User: The target is chemotaxis protein CheX from Gammaproteobacteria: MNEKFINVFVDGLVNYFQLLQPLDVEIGTPYLVDNQTPVCHDITGIIGISGKHKGVVYFTAPTAFLAQVAKVQGDQDVSTDNLLDLSGEIANTIAGNARSEFGKQFQISVPLVVEGDPTNLRLPTDVRSYAVPMRCQSMNPVLVVCLERSE
The starting nanobody, numbered sequentially: QVQLVESGGGVVQPGRSLRLSCAASGSISSIFVMGWYRQAPGKQRELVASILVSDGSTNYADSVKGRFTISRDNSKNTMYLQMNSLKPEDTAVYYCYAFVLSVGGRKKALREDYWGQGTQVTVSS

In silico complex, binder last:
């Protein structure tokens, strides 16, 4: 079921960025990631998942990408603190969409936000993680889905 | 660091009740969810019940719905599992569990799972 499961997150990203015209964000094909070298960019928003599934979902992007998202939303504040908050809001929206599709047993945390490399976020080696790549001009934000069934 | 201490396990007859307790201590402010897992002989560890720290939302395995109730004392960092109408198939080691998700500085995110020592529950005639 990995393809059907991941498509919920792909669809969430498509729906989110379609609302941000004229920003043109292309959503790519999910791929497996090396958990020992996690994908990260300048700013990362993280959501914990519990219930029928357990793990994390995180959105990682260049600062310049988040600044463009803020601008399109009419937000003149492109300070790092505001862009950190925005990264958390994006991750929360995608996780919230997934919760709507999977039901009440897909529980989400409050967002956590980090600047720089989240190297202390240890991804388990026995769990498949999927990256959903995005492209906006020369920028490549990524959503990472590291979830397992709780049994 | 989080430490979890279980109590309340024992040997009971079918149809009876037990109440498990789990006290959490240490760096508990970053606990996202607490719960109970169990492992029967020759089987994999399975989720029994969980409770979200932020709002008390609960999740139960189908095999225990209507018989088991998870709760948390909001004034303490103690979680309970009320196990009613116990069956022989409930026999297992029960583990207290906590999932921590935190930021330990602006550039550090932490994801950690914590487990108790386990407490034996045996349901037999």
């Amino acid at each position: 079921m990995n393809e059907k499961f991941i498509n919920v997150f792909v669809d969430g990203l498509v729906n989110y960025f379609q609302l941000l015209q004229p920003l043109d964000v292309e959503i790519g094909t999910p791929y497996l990631v090396d958990n020992q070298t996690p994908v990260c960019h300048d700013i990362t928003g993280i959501i914990g998942i519990s219930g029928k599934h357990k793990g994390v979902v995180y959105f990682t992007a260049p600062t310049a990408f988040l600044a463009q998202v803020a601008k399109v939303q009419g937000d003149q504040d492109v300070s790092t603190d505001n862009l950190l908050d925005l990264s958390g809001e994006i991750a929360n929206t995608i996780a919230g969409n997934a919760r709507s599709e999977f039901g009440k047993q897909f529980q989400i945390s409050v967002p956590l936000v980090v600047e720089g490399d989240p190297t202390n976020l240890r991804l388990p080696t026995d769990v498949r993680s999927y990256a959903v790549p995005m492209r906006c001009q020369s920028m490549n934000p990524v959503l990472v889905v590291c979830l397992e069934r709780s049994e | 660091q989080v430490q979890l201490v279980e109590s309340g396990g024992g040997v009971v007859q079918p149809g009876r009740s037990l109440r498990l307790s789990c006290a959490a201590s240490g760096s508990i402010s970053s606990i996202f969810v607490m719960g109970w897992y169990r492992q029967a002989p020759g089987k994999q560890r399975e989720l029994v019940a969980s409770i979200l720290v932020s709002d008390g939302s609960t999740n139960y395995a189908d095999s225990v719905k209507g018989r088991f109730t998870i709760s948390r004392d909001n004034s303490k960092n103690t979680m309970y599992l009320q196990m009613n109408s116990l069956k022989p198939e409930d026999t297992a080691v029960y583990y207290c569990y906590a999932f921590v998700l935190s930021v330990g500085g602006r550039k550090k995110a932490l994801r950690e799972d914590y487990w108790g020592q386990g407490t034996q529950v045996t349901v037999s005639s």

Model: All structures and changes in binding described here are predicted, not measured.

User: What does V103T in the nanobody's CDR3 do?

Model: Predicted affinity is higher. The starting design has no reliable pose, whereas this mutant docks with Thr103 against the target's Leu112 and Val114. Threonine keeps valine's branched shape but adds a hydroxyl, which may suit a partly exposed site. This mutant becomes the template.

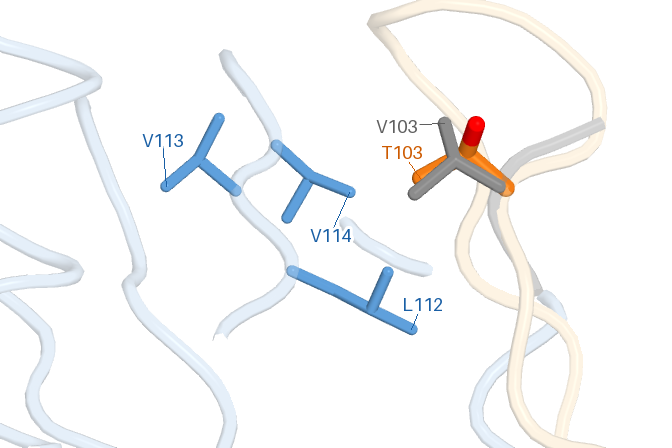
V103T by target Leu112, Val113 and Val114, with the old side chain gray, the new orange and the target blue. Dashes in these pictures mark polar contacts in a single prediction; some don't hold up in repeat predictions, and the text doesn't count them.

User: Next, L52I in CDR2, with L110E and R111F in CDR3?

Model: Together they are predicted to be beneficial, and are carried forward. Ile52 touches target Gln107, as leucine did. Glu110 forms a salt bridge with target Arg122, where leucine had no steady partner. Phe111 trades arginine's contact with target Pro124 for the hydrophobic Ile46, Val56 and Leu123. Both CDR3 changes make chemical sense, though their contributions cannot be separated.

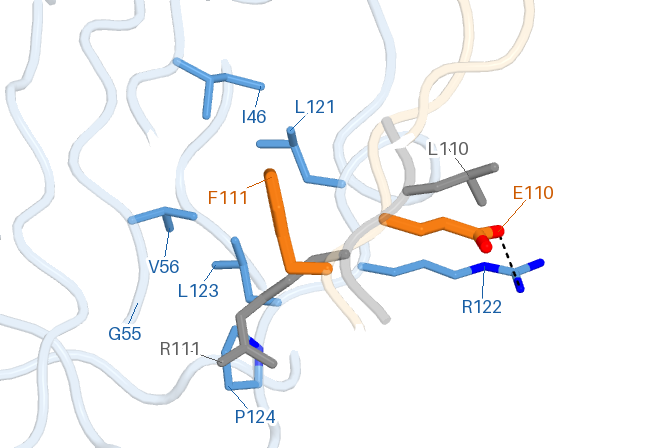
R111F and L110E near target Ile46, Val56, Arg122 and Leu123.

User: And S57T, A109D and F111S?

Model: Predicted affinity is far lower, with no dependable pose. In the template, Ser57 grazes target Gln107, Ala109 pairs its backbone with target Asn120 and Arg122, and Phe111 covers a hydrophobic patch. Removing that ring and placing a charge nearby could both hurt.

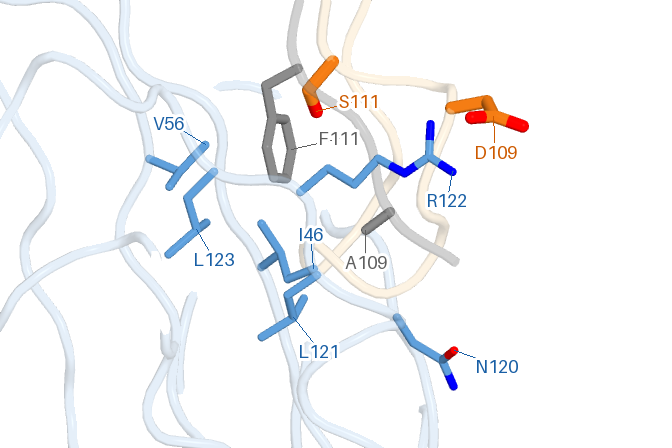
A109D and F111S laid onto the template's pose, near target Ile46, Val56 and Leu121.

User: What about I52F, S57K and D113L?

Model: This mutant is far inferior by the score and does not dock convincingly. Leucine cannot keep Asp113's salt bridge to target Lys54, and the larger CDR2 side chains may crowd target Gln107.

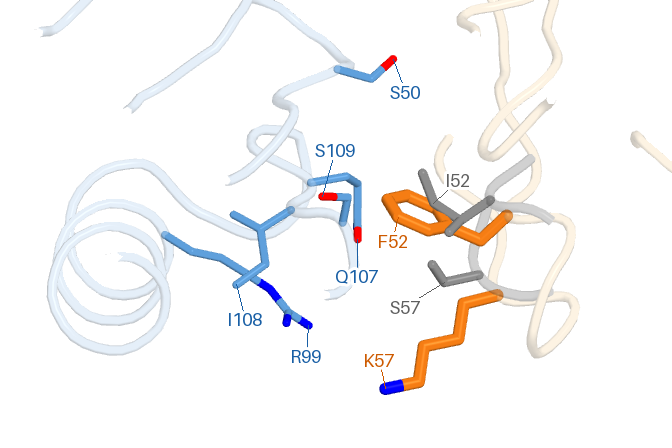
I52F and S57K near target Ser50, Arg99 and Gln107.

User: How do S50K, S102N and F111L fare?

Model: They are predicted to be very harmful, leaving the pose uncertain. The binder's Ser50 only brushes target Gln107, and Ser102 has no steady contact. Lysine may be too long there, or leucine may cover Phe111's patch less well.

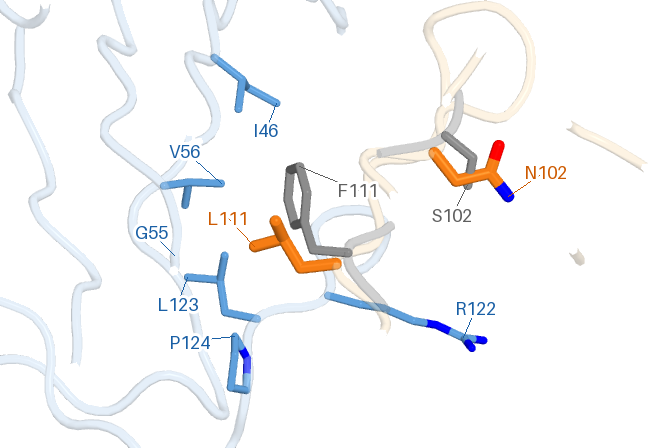
F111L and S102N, with target Ile46, Val56 and Leu123.

User: What does A109I do alone?

Model: It is predicted to be neutral, so the template stays. Isoleucine reaches target Ile46 and Leu121 but loses alanine's backbone hydrogen bonds, while the binder's Arg106 loses its salt bridge to target Asp85. The gains and losses may cancel.

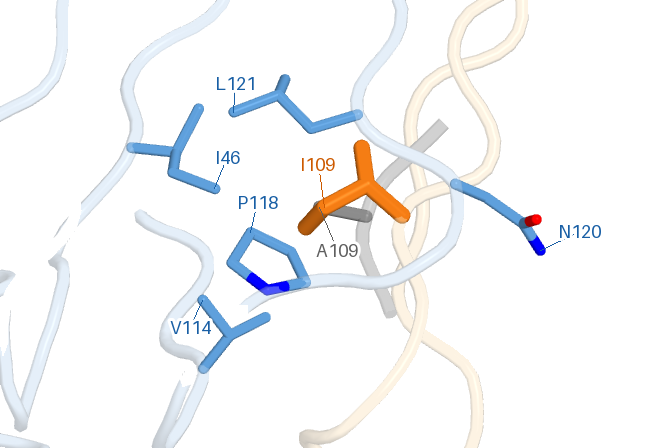
A109I near target Ile46, Asn120 and Leu121.

User: And K108F with A109L?

Model: This pair is superior by the score and joins the template. Lys108 sat near the like-charged target Arg122, whereas Phe108 rests against target Asn120. Leu109 reaches target Ile46, Val56 and Leu121 while keeping the backbone bond to Asn120. Less repulsion and fuller packing plausibly outweigh losses elsewhere, including the Arg106 salt bridge.

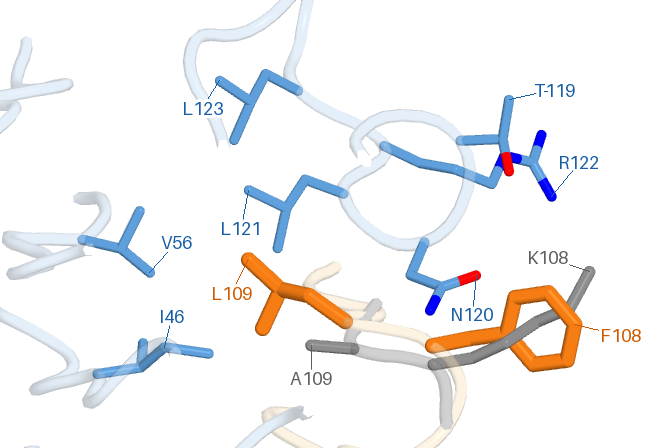
A109L and K108F near target Ile46, Val56, Asn120 and Arg122.

User: What happens with F32H, T103M and D113Y?

Model: Predicted affinity drops sharply, and no clear pose remains. All three alter existing contacts: Phe32 in CDR1 lies across target Gly48, Ile49, Ser50, Ile108 and Ser109, Thr103 meets target Leu112 and Val114, and Asp113 pairs with target Lys54. Which change matters most is unresolved.

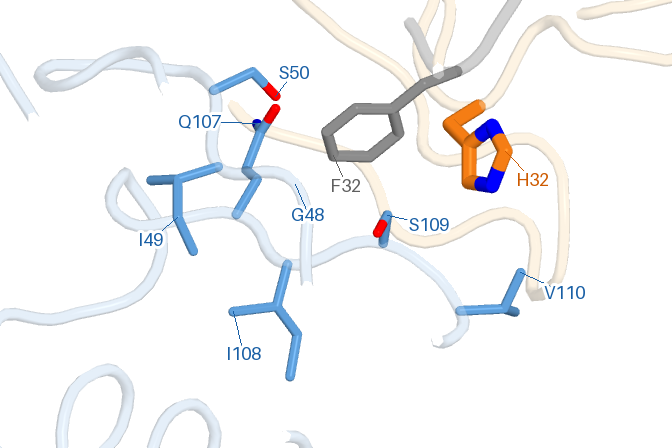
F32H near target Gly48, Ile49, Ser50 and Ile108.

User: What about V33F in CDR1?

Model: It is predicted to be strongly deleterious. Phenylalanine touches target Ser50, as valine did, but Phe32 loses target Ile108, Leu109 loses target Val56, and Lys107 loses its hydrogen bond to target Asn120. The bulkier ring probably shifts the binder.

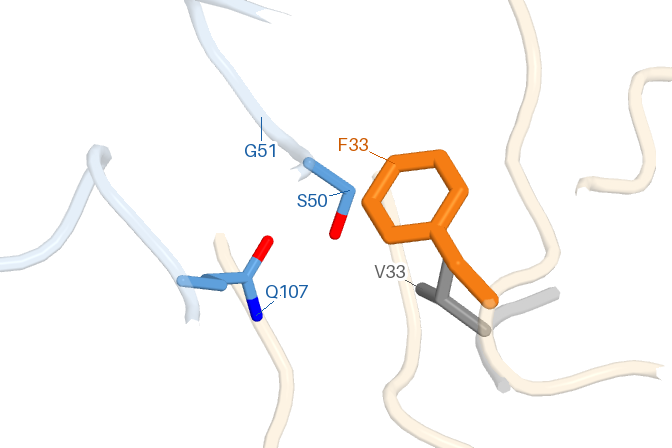
V33F near target Ser50, Gly51 and Gln107.

User: And S102D in CDR3?

Model: Predicted affinity is much higher, making this the template. Serine grazed target Leu112, and aspartate has no steady target contact, so the effect looks indirect. Arg106 regains its salt bridge to target Asp85, Glu110 lies against target Arg122, and Phe111 adds target Gly55. Aspartate may stabilize the loop's shape, but the contacts do not establish that.

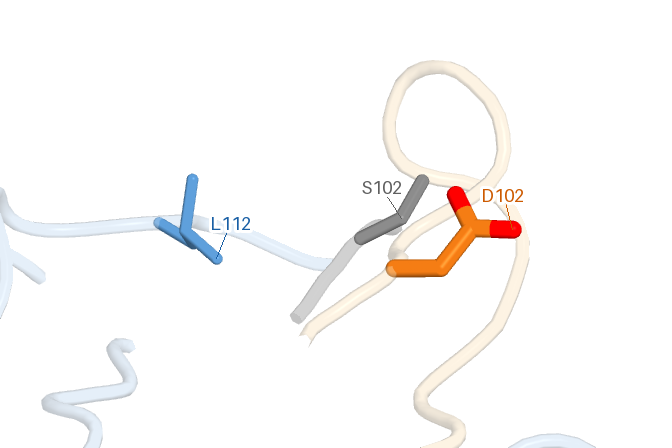
S102D beside target Leu112.

User: Next, Y97W, F99M and K107Y, all in CDR3?

Model: The mutant is far inferior by the score. Residue 97 moves its faint contact from target Lys54 to Ser50, residue 99 shifts from target Gly55 to Lys54, and Tyr107 keeps the backbone bond to target Asn120. Arg106 loses target Asp85 and Val113, and Phe32 loses target Ile108, suggesting a disturbed fit.

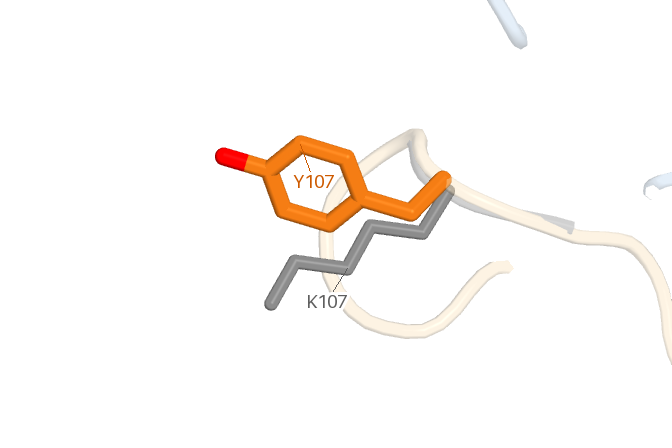
K107Y, with no target residue close enough to draw.

User: What does V33F do on the current template?

Model: Again it is predicted to be harmful, though less severely. Valine only skims target Ser50, while phenylalanine presses against both Ser50 and Gln107. Yet Phe32 once more loses target Ile108, so the added contact seems to come at its neighbor's expense.

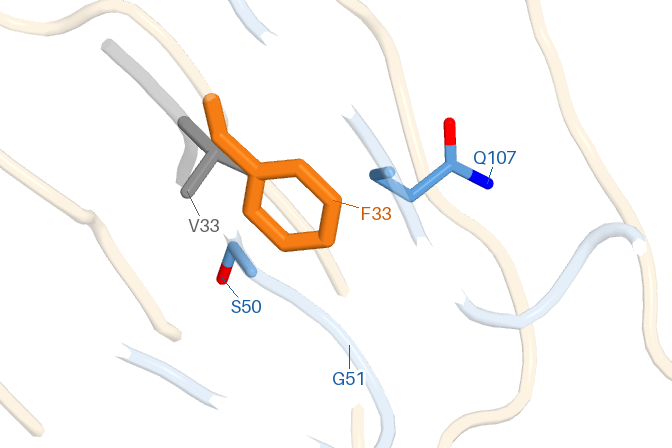
V33F beside target Ser50, Gly51 and Gln107.

User: How about V33L, T103K and F108L?

Model: Predicted affinity is far lower, without a trustworthy pose. The substitutions enlarge residue 33, put a charge beside the target's hydrophobic Leu112 and Val114, and remove the ring lying on target Asn120 and Arg122. Any of these could contribute.

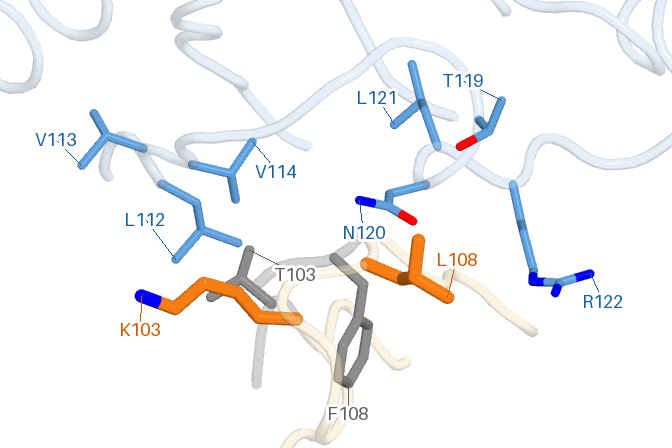
F108L and T103K near target Leu112, Val114, Asn120 and Arg122.

User: And V100D in CDR3?

Model: That is predicted to be deleterious. Neither side chain has a steady target contact. Phe111 loses target Gly55, while Phe99 gains target Lys54 and Asn59 gains target Gln105. These shifts do not clearly explain the result; valine may support the loop internally.

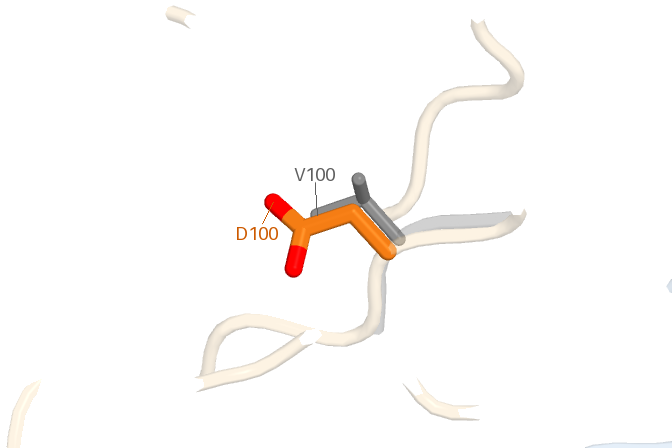
V100D, with no target residue near enough to show.

User: What about L101F?

Model: It is predicted to be very harmful. Leucine touches target Leu112, and phenylalanine adds Ile46, Ile47, Gly48, Val56 and Ser109. However, Phe108 loses target Arg122, Glu110 loses its salt bridge to that residue, and Phe111 loses target Gly55. The ring apparently wedges in and displaces the rest of the loop.

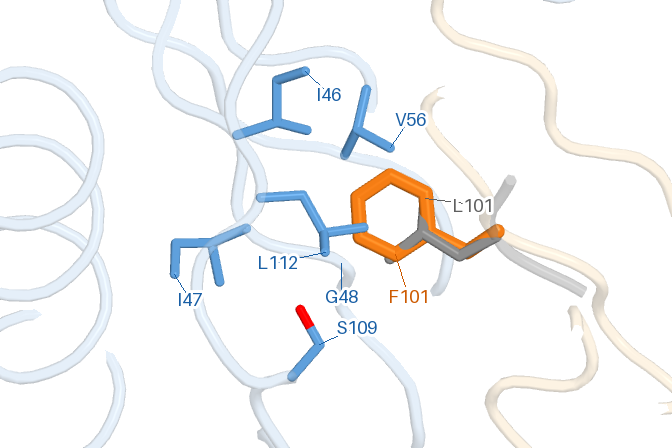
L101F among target Ile46, Gly48, Val56 and Leu112.

User: And F108L by itself?

Model: It is inferior by the score. Leucine contacts the same target residues, Asn120 and Arg122, so the difference may lie in shape: a flat ring can cover an amide or guanidinium group more fully.

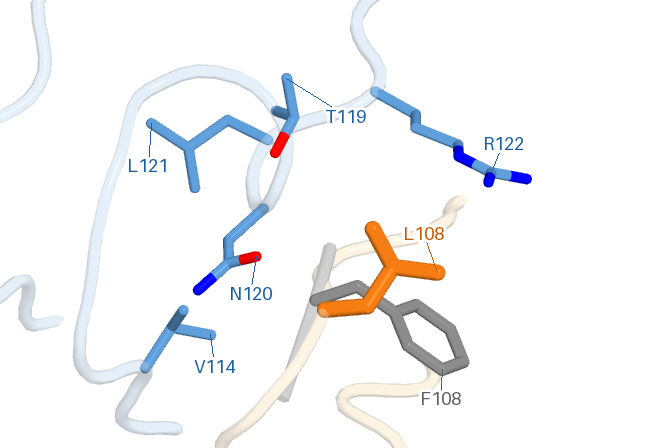
F108L near target Asn120, Leu121 and Arg122.

User: Which design comes out best, and what does this target want?

Model: The best carries L52I, S102D, V103T, K108F, A109L, L110E and R111F, with a confidently modelled interface and far higher predicted affinity than the start: QVQLVESGGGVVQPGRSLRLSCAASGSISSIFVMGWYRQAPGKQRELVASIIVSDGSTNYADSVKGRFTISRDNSKNTMYLQMNSLKPEDTAVYYCYAFVLDTGGRKFLEFEDYWGQGTQVTVSS

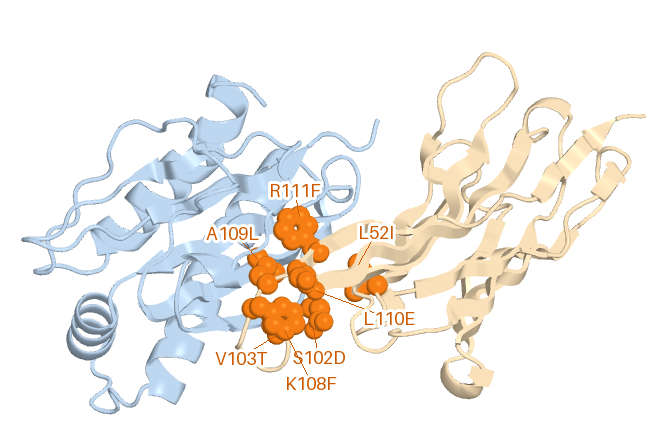
The final complex, target pale blue and binder pale orange, with changed side chains as orange spheres.

The predictions favor an interface carried mainly by CDR3. Leu109 pairs its backbone with target Asn120 and Arg122, and together with Phe111 covers the hydrophobic patch of target Ile46, Val56, Leu121 and Leu123. An aromatic ring suits position 108, threonine suits 103, and Asp102 seems to help indirectly. Complementary charges surround this core: Arg106 meets target Asp81 and Asp85, Glu110 meets target Arg122, and Asp113 meets target Lys54. Outside CDR3, Phe32 lies across the target's strands, while Ser50 and Ile52 meet target Gln107.

The predictions disfavor phenylalanine at binder positions 33 and 101, where extra contacts cost established ones, as well as aspartate at 100 and leucine at 108. Replacing Phe32, Phe111 or Asp113 in this design also looks risky, though that evidence comes only from combined substitutions.